# Side-chain replacements in a minibinder against a metal-dependent transcriptional regulator

The surface to be covered is a largely helical stretch near the end of the target chain, with nonpolar side chains set among charged ones. The target is a metal-dependent transcriptional regulator from the TACK group of archaea, and the binder has 80 residues.

Target sequence: MSILKKGSSLSSEVKLTRSLEDYLEAVYILQVEKGEARMKDLAARLNVKASSANEAVEKLAERNLVKHERYGTITLTKEGEDLAKRIYNRHRILLKFLHEVLGVELDTAEEDSCALEHSISEETLNKLVKFIERLG

Starting binder: SRIERIRRRAERRISRLPPPDRRRARRAFESSLRWRERVGLTEEDRRELLSLMRRIYRSPGLSPSARVIVDLVLALFGDR

In silico complex, binder last:
Amino acid sequence: MSILKKGSSLSSEVKLTRSLEDYLEAVYILQVEKGEARMKDLAARLNVKASSANEAVEKLAERNLVKHERYGTITLTKEGEDLAKRIYNRHRILLKFLHEVLGVELDTAEEDSCALEHSISEETLNKLVKFIERLG
Amino acid sequence: SRIERIRRRAERRISRLPPPDRRRARRAFESSLRWRERVGLTEEDRRELLSLMRRIYRSPGLSPSARVIVDLVLALFGDR
């Protein structure tokens, strides 16, 4: 039975809390928008203390998703970038559903999409995203 | 008709909201109704949507405004 135990997928082995997903996504967004992700910008974007952002980045680094670089810069590994892109896409689809389909005002839809991502299971969220993508 | 019954049900729920929220909820309902008419859900898709919306409705982190909107979507597609 050893081969079945060794056959775990990368998605199964790289599971994050919703909080850590928010941090990983934010690193990706900062890199896209500003060309670099700094710890201070990460903490500001997520409205958290610097110590909380540092702790989250350390947890992401332990999972080989990011690296602390010189001068407070945070970089994504290849695995980290791939996962961040999936999280980002999922978030955008949920936001689009709330705002464009359900007609929720954009600011409220941003808050509600974040709340939903944190309060429903990954299975439910993924099924909802696939459902929305399938139906347009 | 079925749509008229659903509209009356939605208006009753919307009218219980604070006045600032009523306009937003009406817009959200009309947007959801247009989406329902546009996509032409199969029975299987309708059941899947309802299952997902019920799980979302029970979410403890959902804002009061989002909860009303999800409840209206449940009414719109649940039709009982």

All structures and binding effects here are predictions, and experiments might disagree. Each mutant is made from, and compared with, the reference, meaning the best design so far.

## S65E

With S65E in place, predicted binding is stronger than for the starting design, which has no reliably modelled pose. In binder helix 4, E65 only grazes the target's E105 and T108, too little to explain the gain. This mutant becomes the reference.

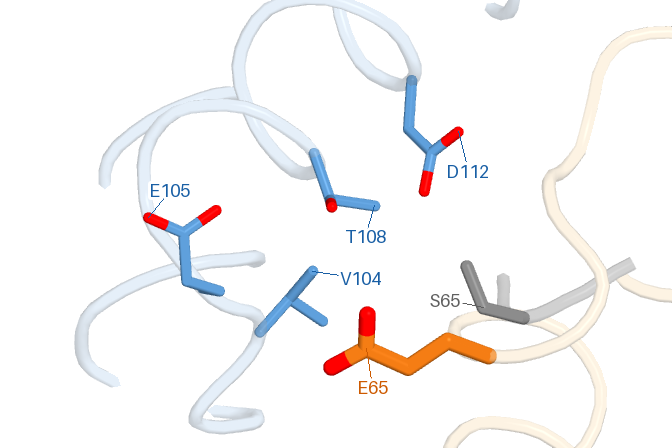
S65E near target E105 and T108, with the old side chain gray, the new one orange and target residues blue. Dashes in these pictures mark polar contacts in a single prediction; the description keeps to bonds found in a majority of the models.

## W35L

W35L pushes predicted binding downward. The tryptophan, in binder helix 2, lies against target F97, V101 and L135, whereas the mutant cannot be placed reliably. Leucine is probably too small to span that nonpolar patch, and W35 stays.

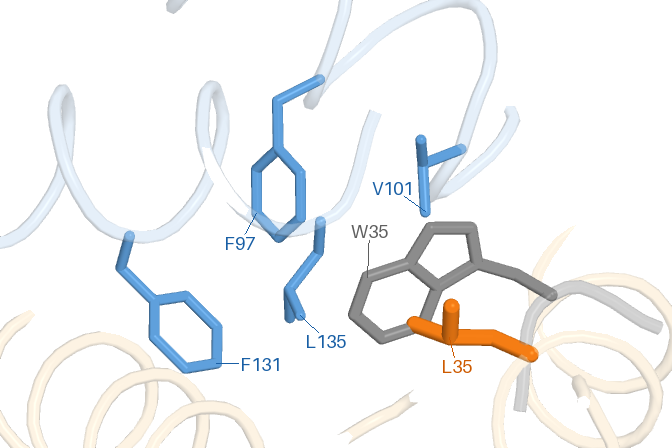
W35L overlaid on the earlier pose, with target F97, V101 and L135.

## E48Y

The E48Y mutant is expected to lose affinity. From binder helix 3, E48 rests against target F131 and forms a salt bridge with R134; with tyrosine, no convincing pose emerges. Losing the charge pair is a plausible cause, and E48 is retained.

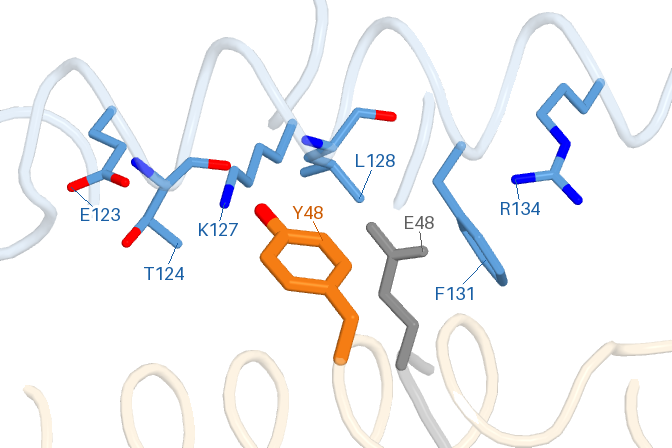
E48Y with target F131, R134 and their neighbours.

## S63I

In the S63I mutant, the binder's modelled hold is much stronger. Loop residue S63 hydrogen-bonds to target D112, while I63 meets A115 and makes a backbone hydrogen bond to S119.

The binder also shifts. Its R24 pairs with target D112 and its S32 makes a backbone-to-backbone hydrogen bond with V101, although its L41 leaves L135. The gain may owe more to this repositioning than to isoleucine itself. I63 joins E65 in the reference.

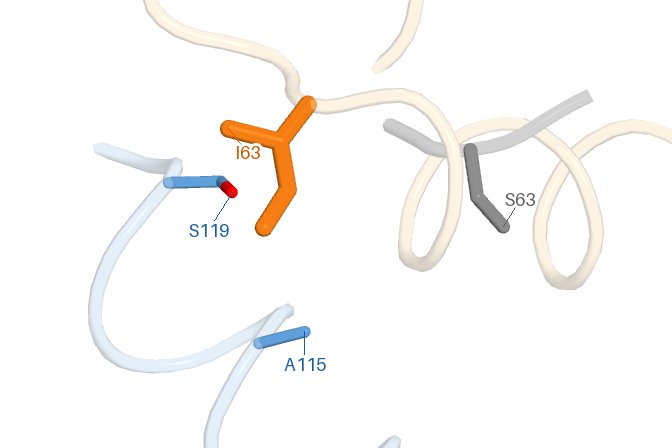
S63I with target A115 and S119, the old binder overlaid on the new pose.

## G78A

Following G78A, the binder is predicted to bind far more weakly. Neither residue keeps contact with the target, yet the pose moves, separating binder W35 from target F97 and binder I56 from T124. Glycine just beyond helix 4 may permit a backbone conformation that alanine disfavors, and it stays.

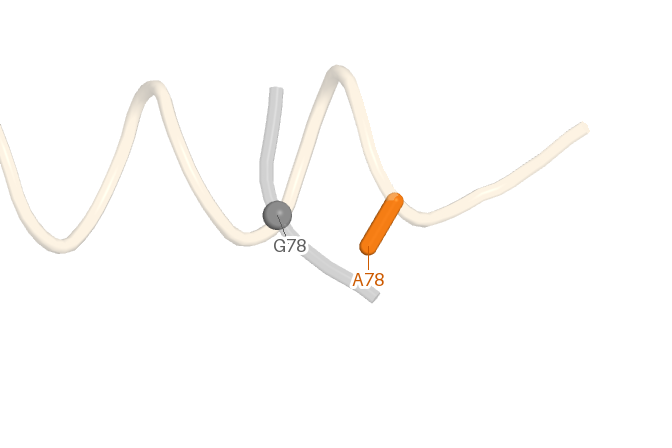
G78A, with no target residue close enough to draw.

## A28G and I56V

With A28G and I56V together, computed binding is stronger than for the reference. In binder helix 2, A28 rests on target L102, while G28 merely brushes V101, L102 and G103. In helix 3, V56 keeps isoleucine's contact with target I120 but gives up T124.

Elsewhere, binder D45 reaches target L135, binder S59 reaches I120, and a close approach of like charges between binder R55 and target K127 disappears. Smaller side chains may let the helices settle better, though neither replacement can be credited alone. Both are carried forward.

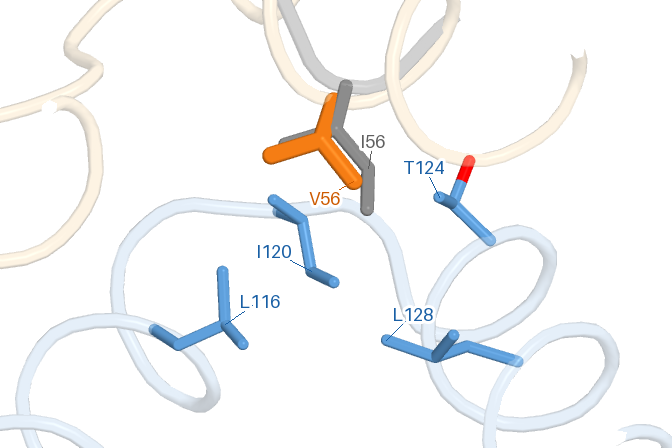
I56V with target L116, I120, T124 and L128.

## M53L

M53L drives predicted binding sharply downward. Methionine in binder helix 3 contacts target L128, whereas leucine meets F97 instead. Binder W35 loses F97, and binder R55 loses its salt bridge to E123. The branched side chain seems to fit less well than flexible methionine, which remains.

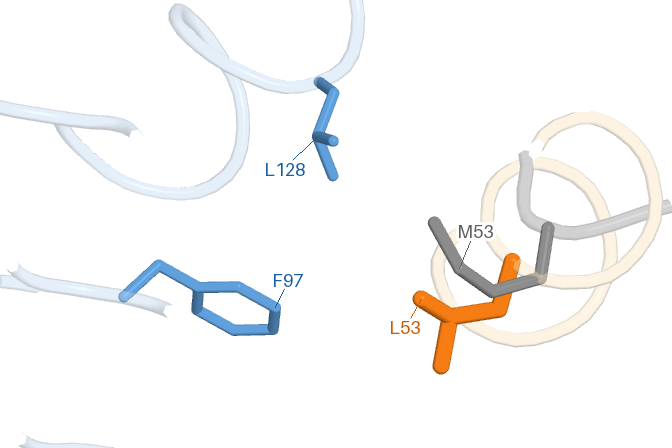
M53L with target F97 and L128.

## L49E and F77M

The L49E and F77M double mutant is expected to lose much of its affinity. In binder helix 3, E49 still lies against target F131, putting a carboxylate where leucine offers a nonpolar surface. In helix 4, M77 loses phenylalanine's glancing contact with target V101 and L102. The pose shifts, and binder M53 leaves L128. Either replacement could be responsible, and neither is kept.

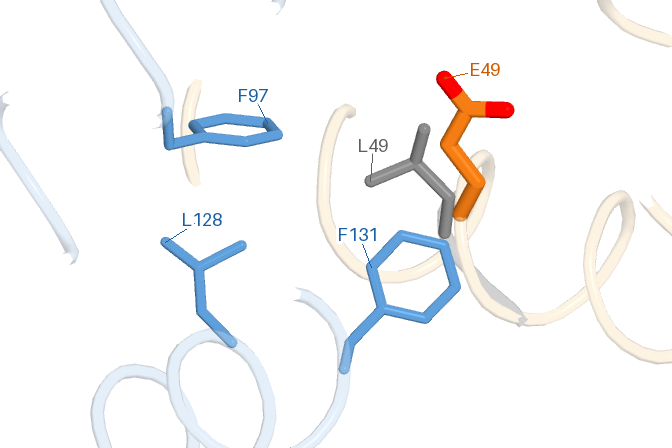
L49E with target F97, L128 and F131.

## E65K

In the E65K mutant, the modelled hold is essentially unchanged. Binder E65 by now skims target D112 and A115. Lysine lies against both and forms salt bridges with E111 and D112, while binder I63 loses A115. The new charge pairs bring no net benefit, suggesting that the sign of the charge matters little here. The reference keeps E65.

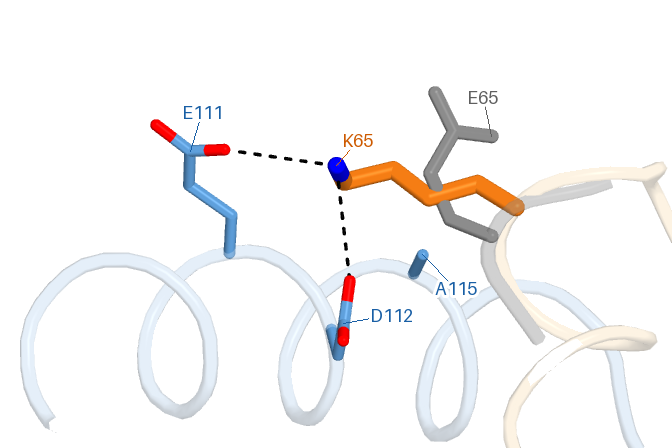
E65K with target E111, D112 and A115.

## F77Y

Following F77Y, the binder is predicted to bind much more weakly. Tyrosine loses the light touch that binder F77 has on target V101 and L102, and binder L72 and W35 lose L102 and F97, respectively. The added hydroxyl may be poorly accommodated in these nonpolar surroundings, so F77 stays.

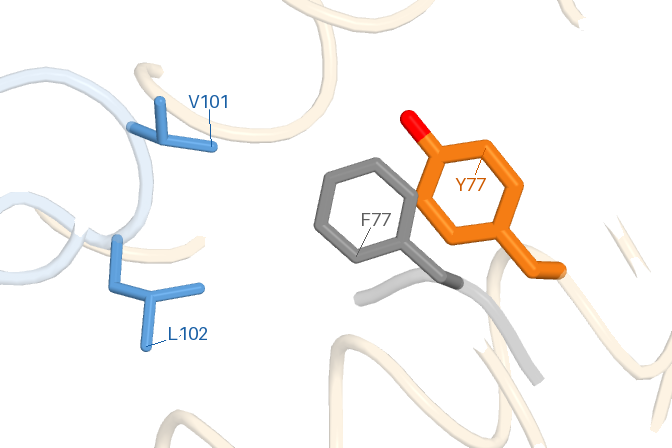
F77Y with target V101 and L102.

## L62K

With L62K in place, predicted binding is far weaker than for the reference. Binder loop residue L62 only brushes target S119 and I120, and lysine makes no lasting contact. Further away, binder S32 loses its bond to V101, and binder V39 and D45 leave L135. Leucine may help organize the loop, though its contacts say little about so large an effect. It is retained.

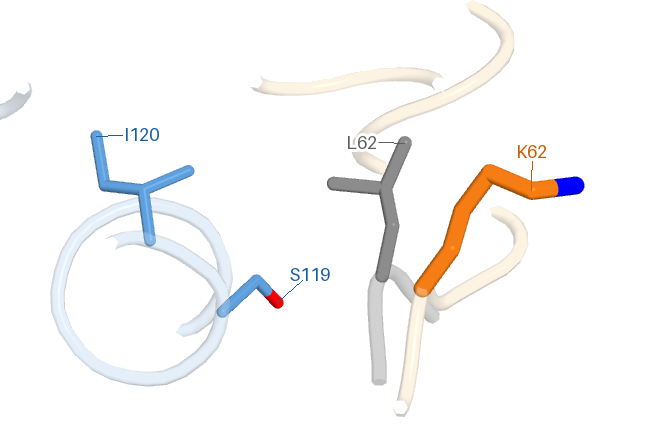
L62K with target S119 and I120.

## S59P

S59P pushes computed binding steeply downward. In the same binder loop, serine sits against target I120, which proline hardly reaches. Binder A66 and I69 also come away from L116 and D112. Proline's constrained backbone may distort the approach to helix 4, and S59 stays.

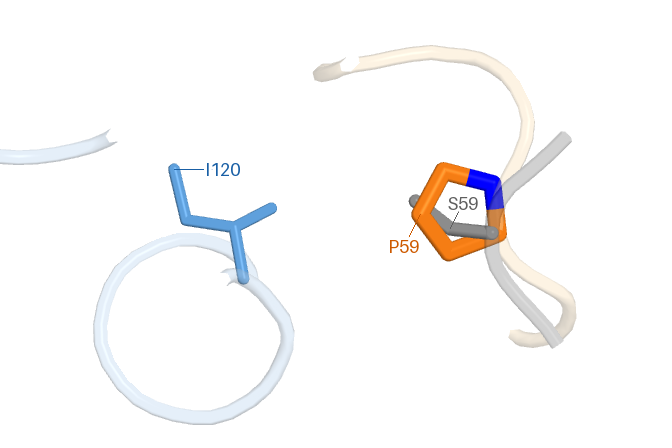
S59P with target I120, the old binder overlaid on the new pose.

## R38E

The R38E mutant is expected to suffer a large loss of affinity. From binder helix 2, arginine hydrogen-bonds to the backbone of target G136. Glutamate, shorter and unable to donate such a bond, makes no persistent contact, and binder V39 and D45 lose L135. R38 probably secures this edge of the interface, and it is kept.

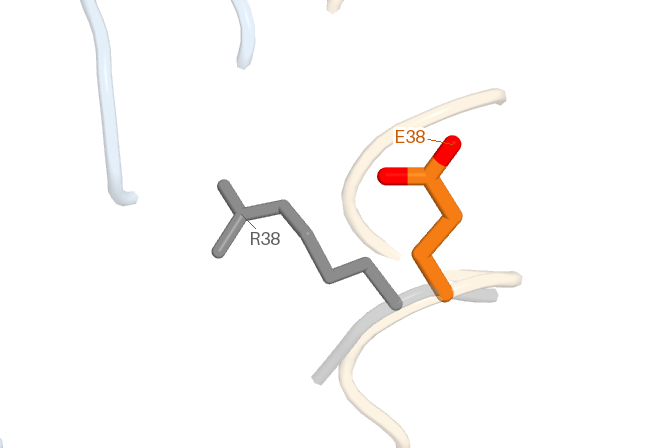
R38E, with the old binder overlaid on the new pose and no target residue close enough to draw.

## D45L

In the D45L mutant, the modelled hold is weaker. Aspartate in binder helix 3 both touches target L135 and pairs with R134. Leucine preserves only the packing, which apparently cannot make up for the salt bridge. D45 remains.

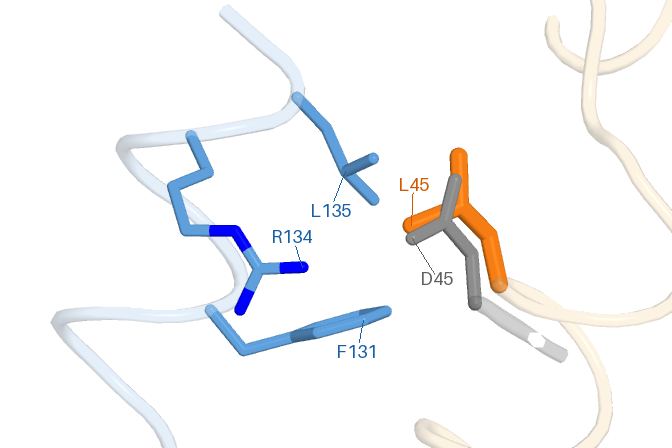
D45L with target F131, R134 and L135.

## E48M and R55A

Following E48M and R55A, the binder is predicted to bind far more weakly, with no dependable pose. The pair removes both charges from these helix 3 positions: binder E48 pairs with target R134, while binder R55 pairs with E123, hydrogen-bonds to T124 and lies along K127. The loss is consistent with E48Y, but the share due to R55A is unknown. Both replacements are dropped.

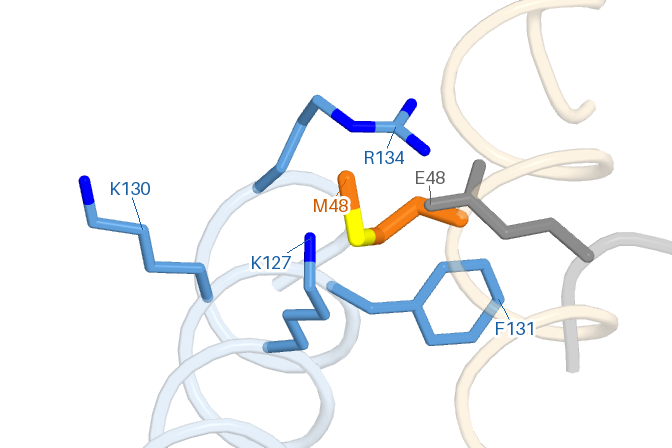
E48M overlaid on the earlier pose, with target K127, K130, F131 and R134.

## S51G

With S51G in place, predicted binding is about the same as for the reference. Neither residue at this binder helix 3 position maintains contact with the target, which probably explains the tolerance. S51 stays.

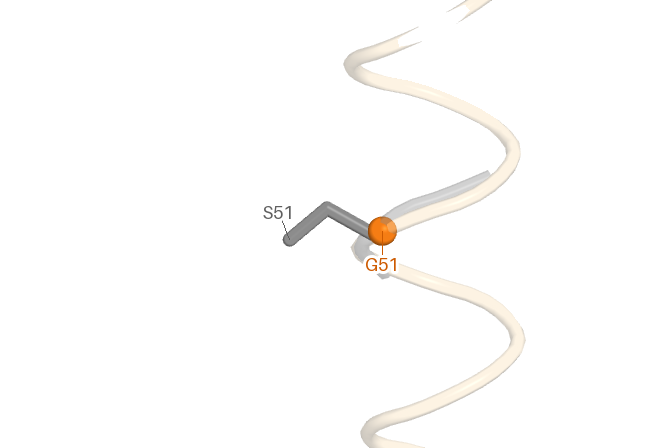
S51G, with no target residue close enough to draw.

## V56W

V56W sends predicted binding sharply downward. Binder V56 rests on target I120, whereas tryptophan meets L116, and binder A66 and I69 lose L116 and D112. The indole probably crowds helix 4 away from the target in a space suited to smaller side chains. V56 is retained.

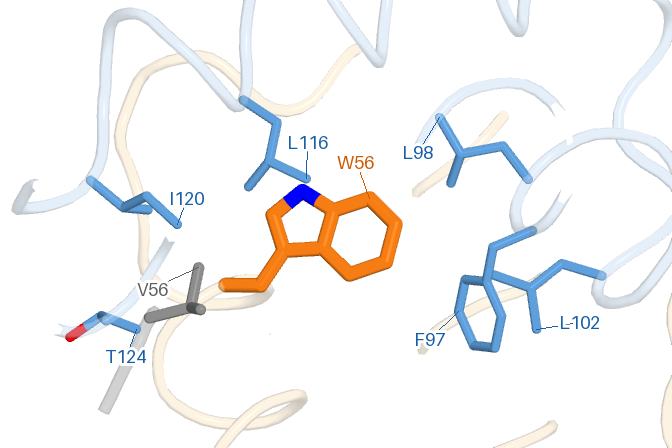
V56W with target L116, I120 and their neighbours.

## I63S

The I63S mutant is expected to roughly keep the reference's affinity. Restoring serine to the binder loop trades contact with target A115 for hydrogen bonds to D112. The pose shifts, with binder R27 pairing with target E105 and binder M53 leaving L128.

Isoleucine's earlier advantage therefore seems to depend on context, since the reference has meanwhile acquired G28 and V56. I63 stays.

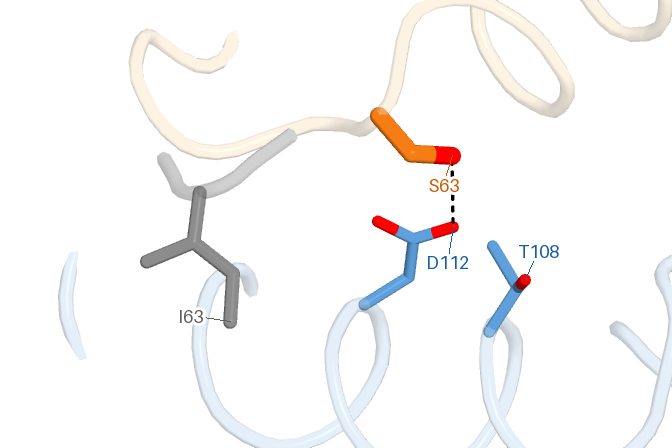
I63S with target T108 and D112, the old binder overlaid on the new pose.

## What this target wants from a binder

The best design carries A28G, I56V, S63I and S65E. It has a confidently modelled interface and is predicted to bind far better than the start.

Final binder: SRIERIRRRAERRISRLPPPDRRRARRGFESSLRWRERVGLTEEDRRELLSLMRRVYRSPGLIPEARVIVDLVLALFGDR

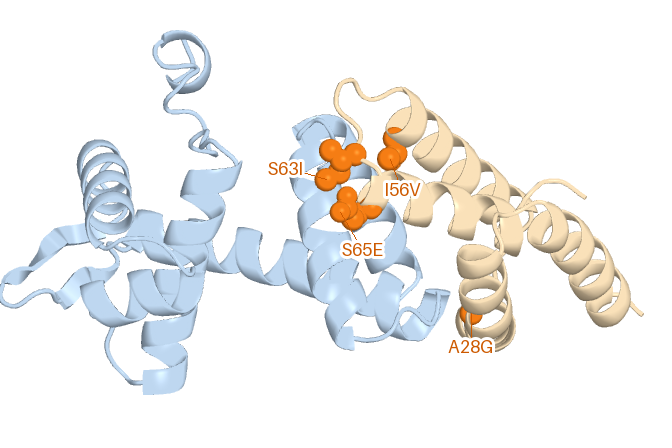
The final complex, with the target pale blue, the binder pale orange and side chains that differ from the start as orange spheres.

The predictions favor a closely fitted nonpolar center: a large aromatic at binder position 35 against target F97, V101 and L135, methionine at 53 against L128, and a compact aliphatic residue at 56 against I120. Binder L49 and L52 cover target F131, and binder L72, V73 and L76 surround L102, though none of these is tested alone.

Around that center, they favor acidic binder residues at 45 and 48 facing target R134, and arginine at 38 reaching the G136 backbone. Binder R24 and R55 pair with target D112 and E123, with their individual contributions unresolved. Binder positions 51, 63 and 65 allow some latitude in the final design.

The changes to avoid, according to the predictions, are shrinking binder W35, branching at 53, bulk at 56, proline at 59 and loss of the charges facing target R134. Binder L62, F77 and G78 are also best preserved, since replacing them is predicted to be costly even though they make little or no contact with the target.